Engineer: The target is the tellurite resistance protein TerB from Xaviernesmea, possibly one domain of it: MPTSASPQDALVYVMVMVAAADAVMADPELRRIGHIVRSLPVFDDFTDHRLVRAARDCATLLAGPEGLDITLEVVREALPTRLHETAYALGAELAAADGRLRLEEMRLLDMLRERLGLDRLVCAALDRAAIARSRRAPSQTT

The starting binder is a nanobody, numbered sequentially along its chain: QVQLQESGGGLVQAGGSLRLSCAASGSTISNAFMGWYRQAPGKQREFVAISLFSSTAYAGSVKGRFTISRDNAKNTVYLQMNSLEPEDTAVYYCNVVIRLQAYWGQGTQVTVSA

Predicted structure:
């Protein structure tokens, strides 16, 4: 059991769990996670090789008995408190990539909120922001 | 409700090949994390290969010899095992994670004789 995950690995685990909950978007999901990782200061020095390894480690945890609960606990243990909202925000951003949150993703985000001890109103605001940021422009067929 | 059935194991001489199959029922595997694990007598179950998103990863001891693949139309995952060695002798288990729930097969025995 990889109980010594880094905070960066734990953030990747959150995003991998969200991607695994969304049956619609399997093929580009690691690529999308990679874009997030490359764009944020919390991931300075984090390489694509580490991303693939972290995703594999997450999938291995999920495969075990009570895998979802264990993976959420590994995330809680690895993240300093100041990154708990960051973890939720990244999960919400990935979940809302097509402009809406599906039931399975909402359930996972709620489990994450509870495990990390986050305020329900804060998480609702983060959900809303993620949806708002993911909207596409209206069609330009004039 | 999701059930996995492995097949394709057996006895093979060192240097030989086998292809393991894992047929899933009760849910589609098209967006699942899919993997193969193995357990030798007296040892803990160990990772062999995994297919996640559009990527694959392998244990170092099997890299270059084993290939995981899937056929979504048949709802089946495969493990092609080439250049088999006696150390590959184990019960091989397939695993899928579908919407964050893990499902395991009952296992298929692979025995590699010297």
């Amino acid at each position: 059991m990889p109980t010594s995950a880094s905070p960066q690995d734990a953030l990747v685990y959150v995003m991998v769990m969200v991607a695994a909950a969304d049956a619609v978007m399997a093929d580009p999901e690691l690529r999308r996670i990679g874009h997030i990782v490359r764009s944020l200061p919390v991931f300075d020095d984090f390489t694509d090789h580490r991303l693939v390894r972290a995703a594999r480690d997450c999938a291995t945890l999920l495969a075990g008995p009570e895998g979802l609960d264990i993976t959420l606990e590994v995330v809680r243990e690895a993240l300093p408190t100041r990154l708990h909202e960051t973890a939720y925000a990244l999960g919400a951003e990935l979940a809302a990539a097509d402009g809406r949150l599906r039931l399975e993703e909402m359930r996972l985000l709620d489990m994450l909120r509870e495990r990390l001890g986050l305020d329900r109103l804060v998480c609702a605001a983060l959900d809303r922001a993620a949806i708002a940021r993911s909207r596409r422009a209206p069609s330009q067929t004039t | 409700q999701v059930q996995l059935q492995e097949s394709g194991g057996g006895l093979v001489q060192a240097g030989g090949s086998l292809r393991l199959s894992c047929a899933a029922s009760g849910s589609t595997i098209s967006n699942a994390f899919m993997g193969w694990y193995r357990q030798a007598p007296g040892k803990q179950r160990e990772f062999v290969a995994i297919s996640l998103f559009s990527s694959t990863a392998y244990a170092g001891s099997v890299k270059g010899r084993f290939t995981i693949s899937r056929d979504n139309a048949k709802n089946t995952v495969y493990l092609q095992m080439n250049s088999l060695e006696p150390e590959d002798t184990a019960v091989y288990y397939c695993n899928v994670v579908i919407r964050l729930q893990a499902y395991w097969g009952q296992g298929t025995q692979v025995t590699v004789s010297a």

Where does it sit?

Analyst: On a mostly helical surface. The binder's L100, in CDR3, nestles among target M17, A20, A21, L62, L68 and L108. Binder F33 and F53 cover nearby nonpolar residues, while its framework residues F47 and W104 meet target R56 and A63, respectively. All structures and binding effects here are computed, and none has been tested experimentally. This design is our initial reference.

Engineer: Does A102Y in the binder help or hurt?

Analyst: It hurts, by prediction. This CDR3 alanine rests against target A63, and with tyrosine the binder has no reliable placement. A large ring probably lacks room so close to the helix.

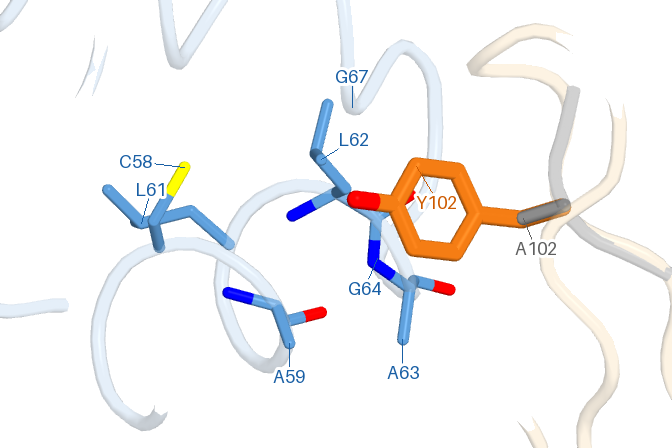
A102Y overlaid on the reference pose near target L62, A63 and G64, with the old side chain gray, the new one orange and target residues blue. Dashes in these pictures mark polar contacts in a single prediction; the text counts only contacts that most of the models share.

Engineer: How does binding shift, if at all, with I50E?

Analyst: The predicted shift is downward. Binder I50, in CDR2, lies against target R56 and A59. Glutamate might seem a partner for that arginine, but no dependable pose emerges. The spot may need nonpolar cover more than charge.

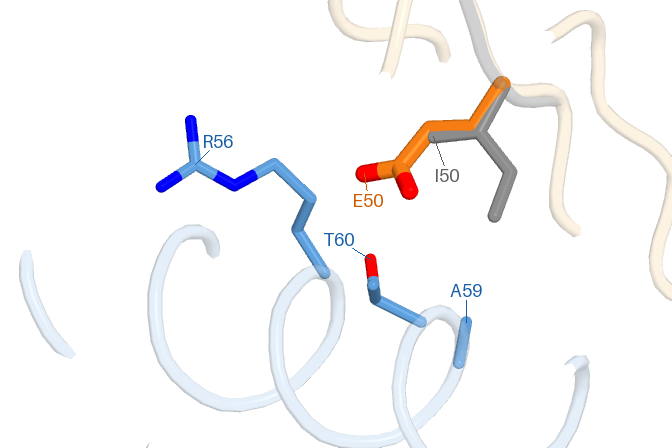
I50E overlaid on the reference pose, beside target R56, A59 and T60.

Engineer: Rate S54D with L100E: helps, hurts or neutral?

Analyst: Hurts, in the model, and the pose becomes uncertain. In the reference, binder S54 hydrogen-bonds to the backbone of target D27, and L100 fills a hydrophobic pocket. An acid near D27 and a buried charge could each be costly.

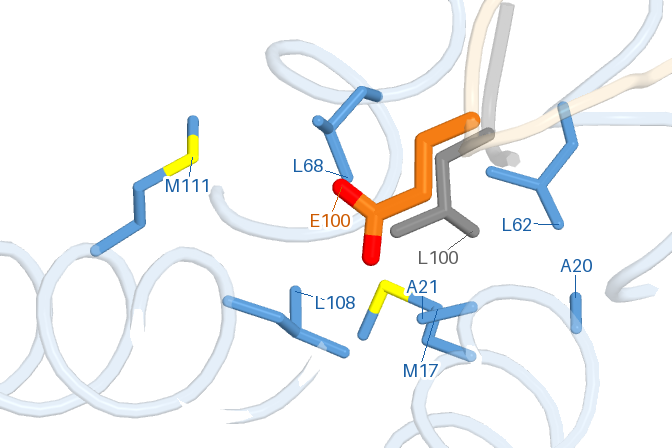
L100E overlaid on the reference pose, among target M17, L62, L68 and L108.

Engineer: Do I50W and L100M weaken or strengthen the grip?

Analyst: They are expected to weaken it, leaving no trustworthy pose. Tryptophan may crowd target R56 and A59, and flexible methionine may fit the pocket less well than branched leucine. Either could be responsible.

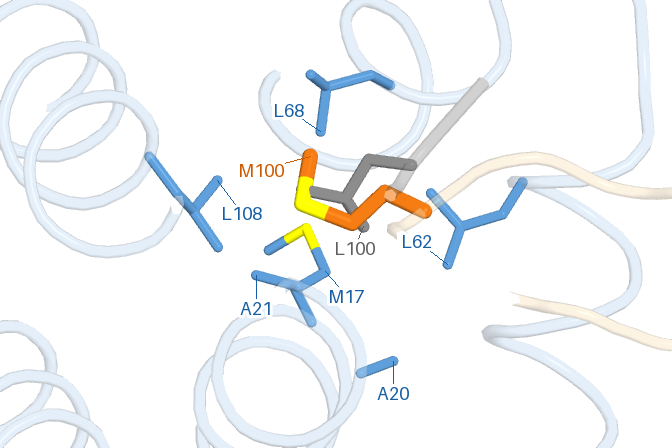
L100M among target M17, A20, A21, L62, L68 and L108.

Engineer: Do F33Y, L52K and F53N together help or hurt?

Analyst: They are predicted to hurt. In the reference, CDR1's F33 covers target V16, A20 and A59, while CDR2's L52 meets A55 and its F53 meets A19, A26, E29 and L30. The variant has no settled position, plausibly because every replacement adds polarity to a largely greasy contact.

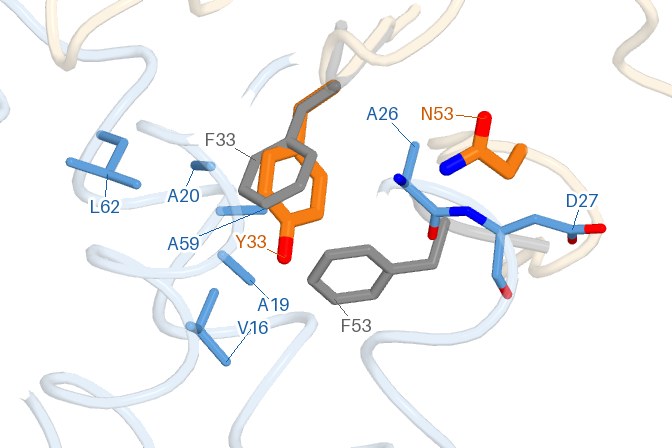
F53N and F33Y overlaid on the reference pose, near target V16, A19, A20, A26 and A59.

Engineer: Which way does binding move with R99D?

Analyst: Downward, as computed. Binder R99, in CDR3, only grazes target A20, A21 and E104, yet with aspartate the placement becomes unreliable. Repulsion from E104 is possible, though such light contacts explain little.

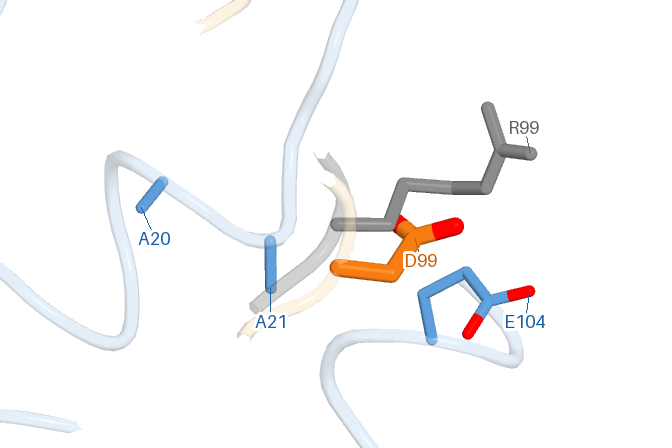
R99D overlaid on the reference pose, near target A20, A21 and E104.

Engineer: How do you rate F53W with A57K?

Analyst: The pair hurts predicted binding and yields no convincing pose. Binder A57, in CDR2, touches target R56, so lysine would bring like charges together. Tryptophan may also be too big for the phenylalanine's place by target A19 and L30.

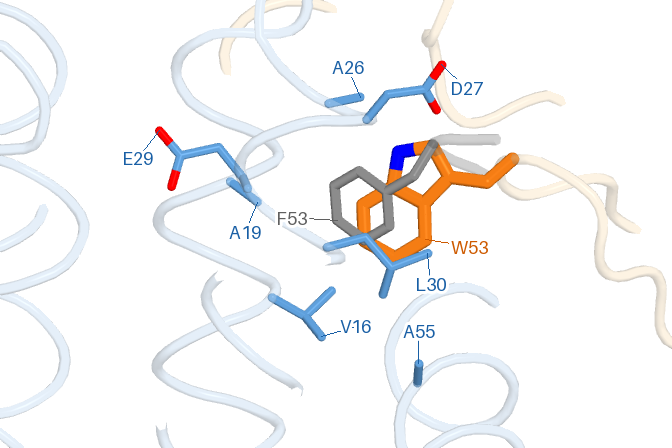
F53W near target V16, A19, A26, E29 and L30.

Engineer: Is the grip weaker or stronger with S55F and L100G?

Analyst: Weaker, the model suggests, with no clear docking position. Binder S55, in CDR2, only brushes target L30, whereas L100 is deeply engaged. Glycine would leave its pocket empty, a likely cost, although the phenylalanine's effect isn't separated out.

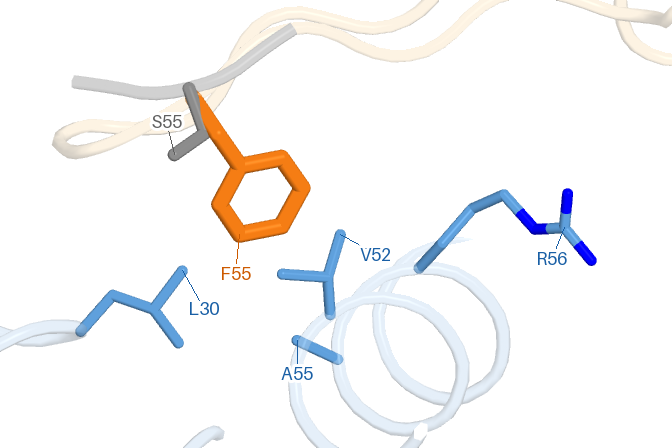
S55F overlaid on the reference pose, near target L30, V52, A55 and R56.

Engineer: Do I98L and A102S help or hurt?

Analyst: They help, by prediction. Binder S102 keeps the alanine's contact with target A63 and adds a hydrogen bond to its backbone. Also in CDR3, L98 just reaches target A23, where isoleucine had no lasting contact. A small hydroxyl seems well suited beside A63, but either replacement may contribute. Both enter the reference.

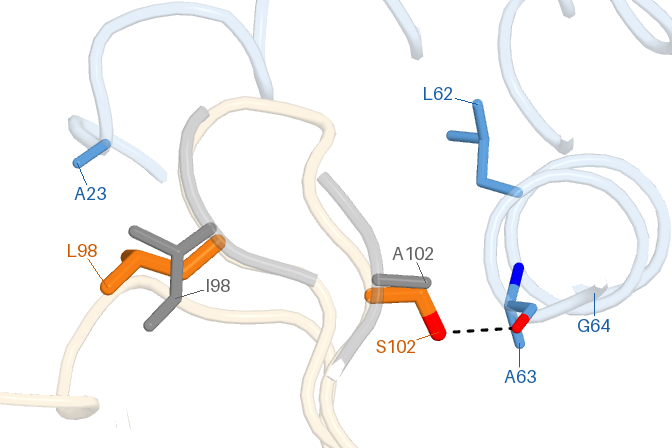
A102S and I98L with target A23, L62, A63 and G64.

Engineer: How does binding shift with I29F, N31G and S55R?

Analyst: Upward, in the prediction. Binder R55 leans on target L30 and forms a salt bridge with D48, reaching further than serine could. In CDR1, G31 gives up the asparagine's hydrogen bond to the target's A23 backbone, retaining only faint contact with A23 and M25. Binder position 29 has no persistent target contact before or after. The salt bridge is a plausible but unisolated cause, and all three replacements carry forward.

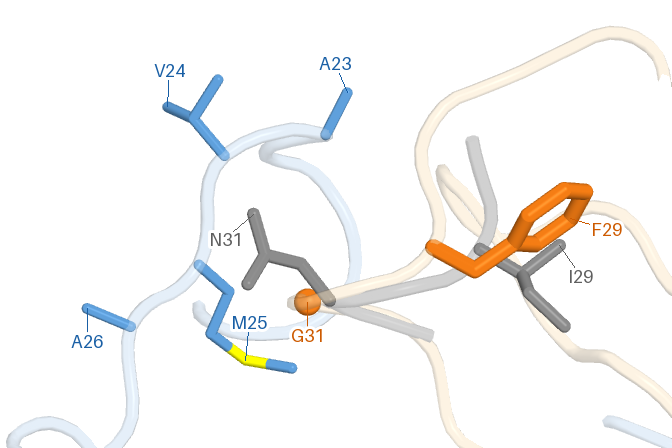
N31G and I29F near target A23, V24, M25 and A26.

Engineer: Rate G31K, F53I and Y58W together.

Analyst: They hurt badly in the model, and no credible pose remains. Isoleucine removes the ring lying on target A19, M25, E29 and L30. Lysine adds bulk near target A23, and tryptophan enlarges a CDR2 residue that skims R56. Losing the ring is a reasonable suspect, though not the only one.

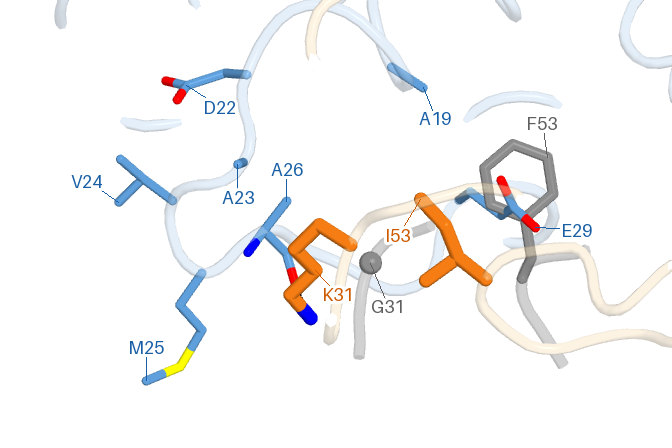
F53I and G31K near target A19, A23, M25 and E29.

Engineer: Do R99L and S102N weaken or strengthen the grip?

Analyst: They weaken the predicted grip sharply, leaving the placement unresolved. Binder R99 now touches target A23 and makes a backbone-to-backbone hydrogen bond with A20. Leucine could in principle keep that bond, so any harm might involve loop shape or lost charge. Asparagine may be too large for the serine's spot at target A63.

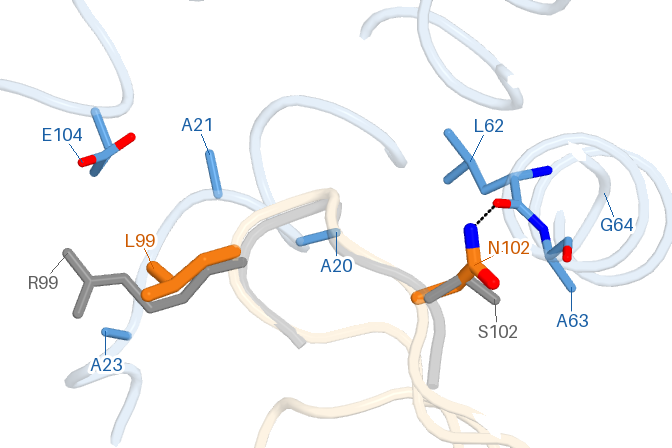
R99L and S102N near target A20, A23, A63 and E104.

Engineer: Does F33V with F53I help or hurt?

Analyst: It hurts greatly, as modeled, and the binder adopts a different pose. The reference's rings cover target V16, A19, A20, M25, E29, L30 and A59. Now binder V33 meets target T60, and I53 only grazes the target's D57. Smaller branched side chains apparently cannot hold the original patch, despite being hydrophobic.

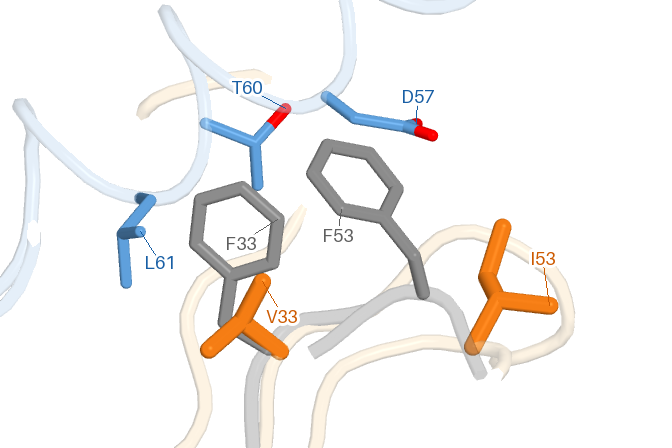
F33V and F53I near target D57, T60 and L61, with the old binder overlaid on the new pose.

Engineer: What happens to binding with F33V, L52W and R99V?

Analyst: It is predicted to fall steeply, with no well-defined pose. V33 shrinks the binder's cover over target V16 and A20, W52 puts bulk against target A55, and V99 could disturb the backbone bond to A20. Their individual costs are unknown.

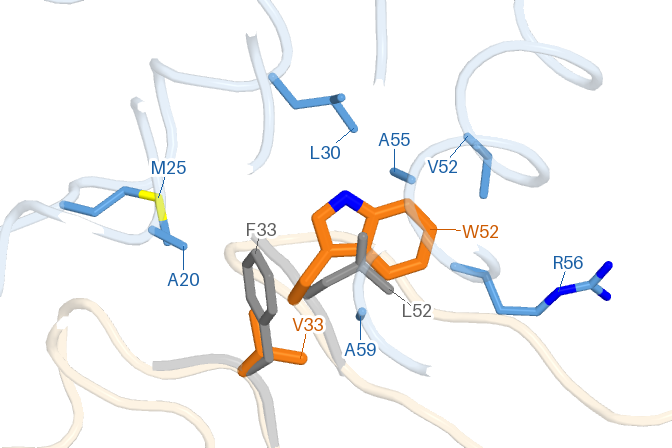
L52W and F33V overlaid on the reference pose, near target A20, L30, A55 and A59.

Engineer: Rate A57D: helps, hurts or neutral?

Analyst: Helps, according to the prediction. The aspartate keeps the alanine's contact with target R56 and adds a salt bridge to it. Binder Y58 also gains a backbone hydrogen bond to R56, while F53 loses touch with target E29. This replacement comes alone, so it earns the credit, probably through charge pairing. It joins the reference.

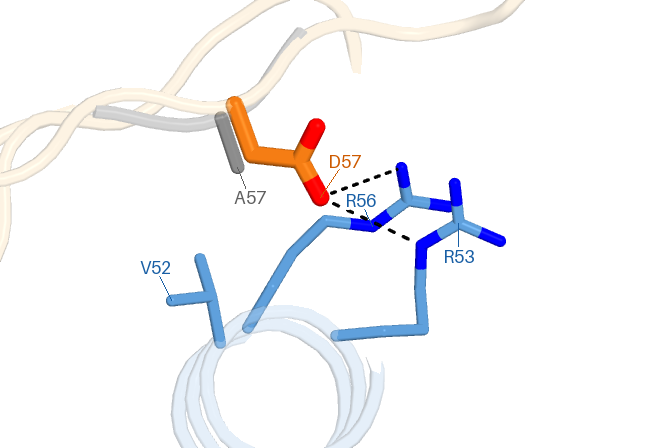
A57D beside target V52, R53 and R56.

Engineer: Is the grip weaker or stronger with S30T and S102G?

Analyst: Neither, the predicted grip is essentially unchanged. In CDR1, T30 loses the serine's faint contact with target A26. G102 drops the hydrogen bond to target A63, and binder N95 loses contact there too. Meanwhile, binder Y37 picks up target T60 and F53 regains E29, perhaps compensating. The serine's bond appears dispensable in this setting, and the reference stays.

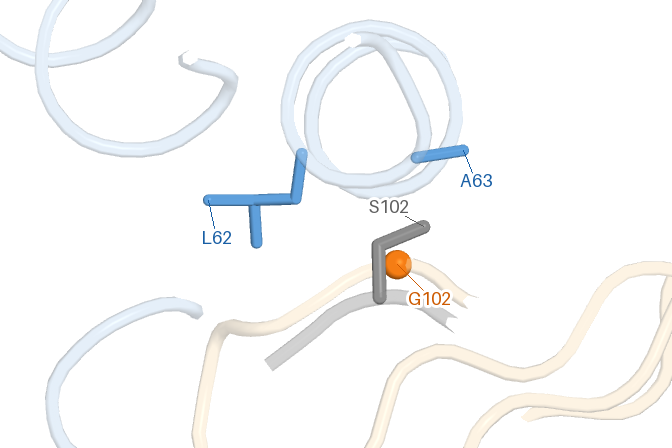
S102G beside target L62 and A63.

Engineer: Do D57S and V97I help or hurt?

Analyst: They hurt, by prediction. Binder S57 still touches target R56 but trades the salt bridge for a hydrogen bond. In CDR3, I97 adds target A59 to the valine's contacts with L62 and A63, while binder F53 loses target V16 and A19. The weaker charge pairing or the displaced ring may outweigh the added contact.

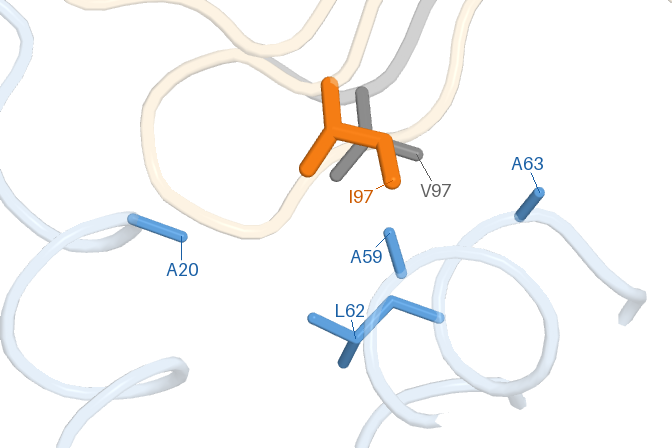
V97I near target A20, A59, L62 and A63.

Engineer: How does binding shift with F33Y, I50E and L100M?

Analyst: Far downward, as computed, and the binder cannot be placed with assurance. Tyrosine brings a hydroxyl to the nonpolar patch at target V16, A20 and A59, and methionine reshapes the pocket contact. Glutamate replaces the isoleucine against target R56, which binder D57 already pairs with. Of these, only I50E also has an unfavorable prediction on its own.

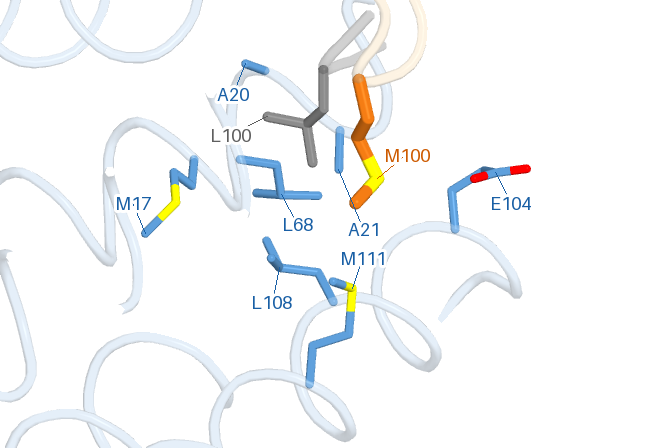
L100M overlaid on the reference pose, among target M17, A21, L68 and L108.

Engineer: Which design comes out best overall?

Analyst: The one carrying I29F, N31G, S55R, A57D, I98L and A102S: QVQLQESGGGLVQAGGSLRLSCAASGSTFSGAFMGWYRQAPGKQREFVAISLFSRTDYAGSVKGRFTISRDNAKNTVYLQMNSLEPEDTAVYYCNVVLRLQSYWGQGTQVTVSA

Its predicted binding is far better than the start's, and its interface is modeled with confidence. R55 still lies against target L30, though its salt bridge with D48 is not among this design's main contacts.

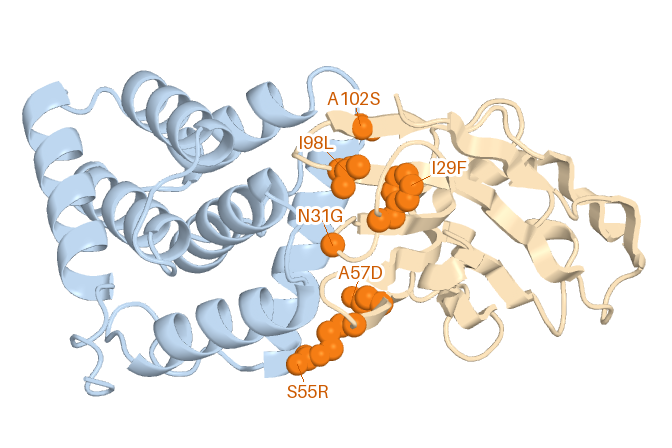
The final complex, with the target pale blue, the binder pale orange and side chains that differ from the start as orange spheres.

Engineer: What does this target want from a binder?

Analyst: The predictions favor a hydrophobic center with selected polar contacts around it. They favor leucine at binder position 100 for the pocket lined by target M17, L62, L68 and L108, and phenylalanines at binder 33 and 53 over the patch around target V16, A19 and A20. Those positions change only in combinations, so their individual importance is inferred.

Target R56 is best served by nonpolar contact from binder F47 and I50 and an aspartate at 57, the clearest single gain. Target A63 suits a small residue at binder 102, with V97 and W104 alongside. Arginine is worth keeping at binder 99, and more tentatively at 55.

The predictions argue against acids at binder 50 or 99 and tyrosine at 102. With less certainty, they discourage lysine facing target R56, charging or emptying the leucine's pocket, and swapping the phenylalanines for smaller or more polar side chains.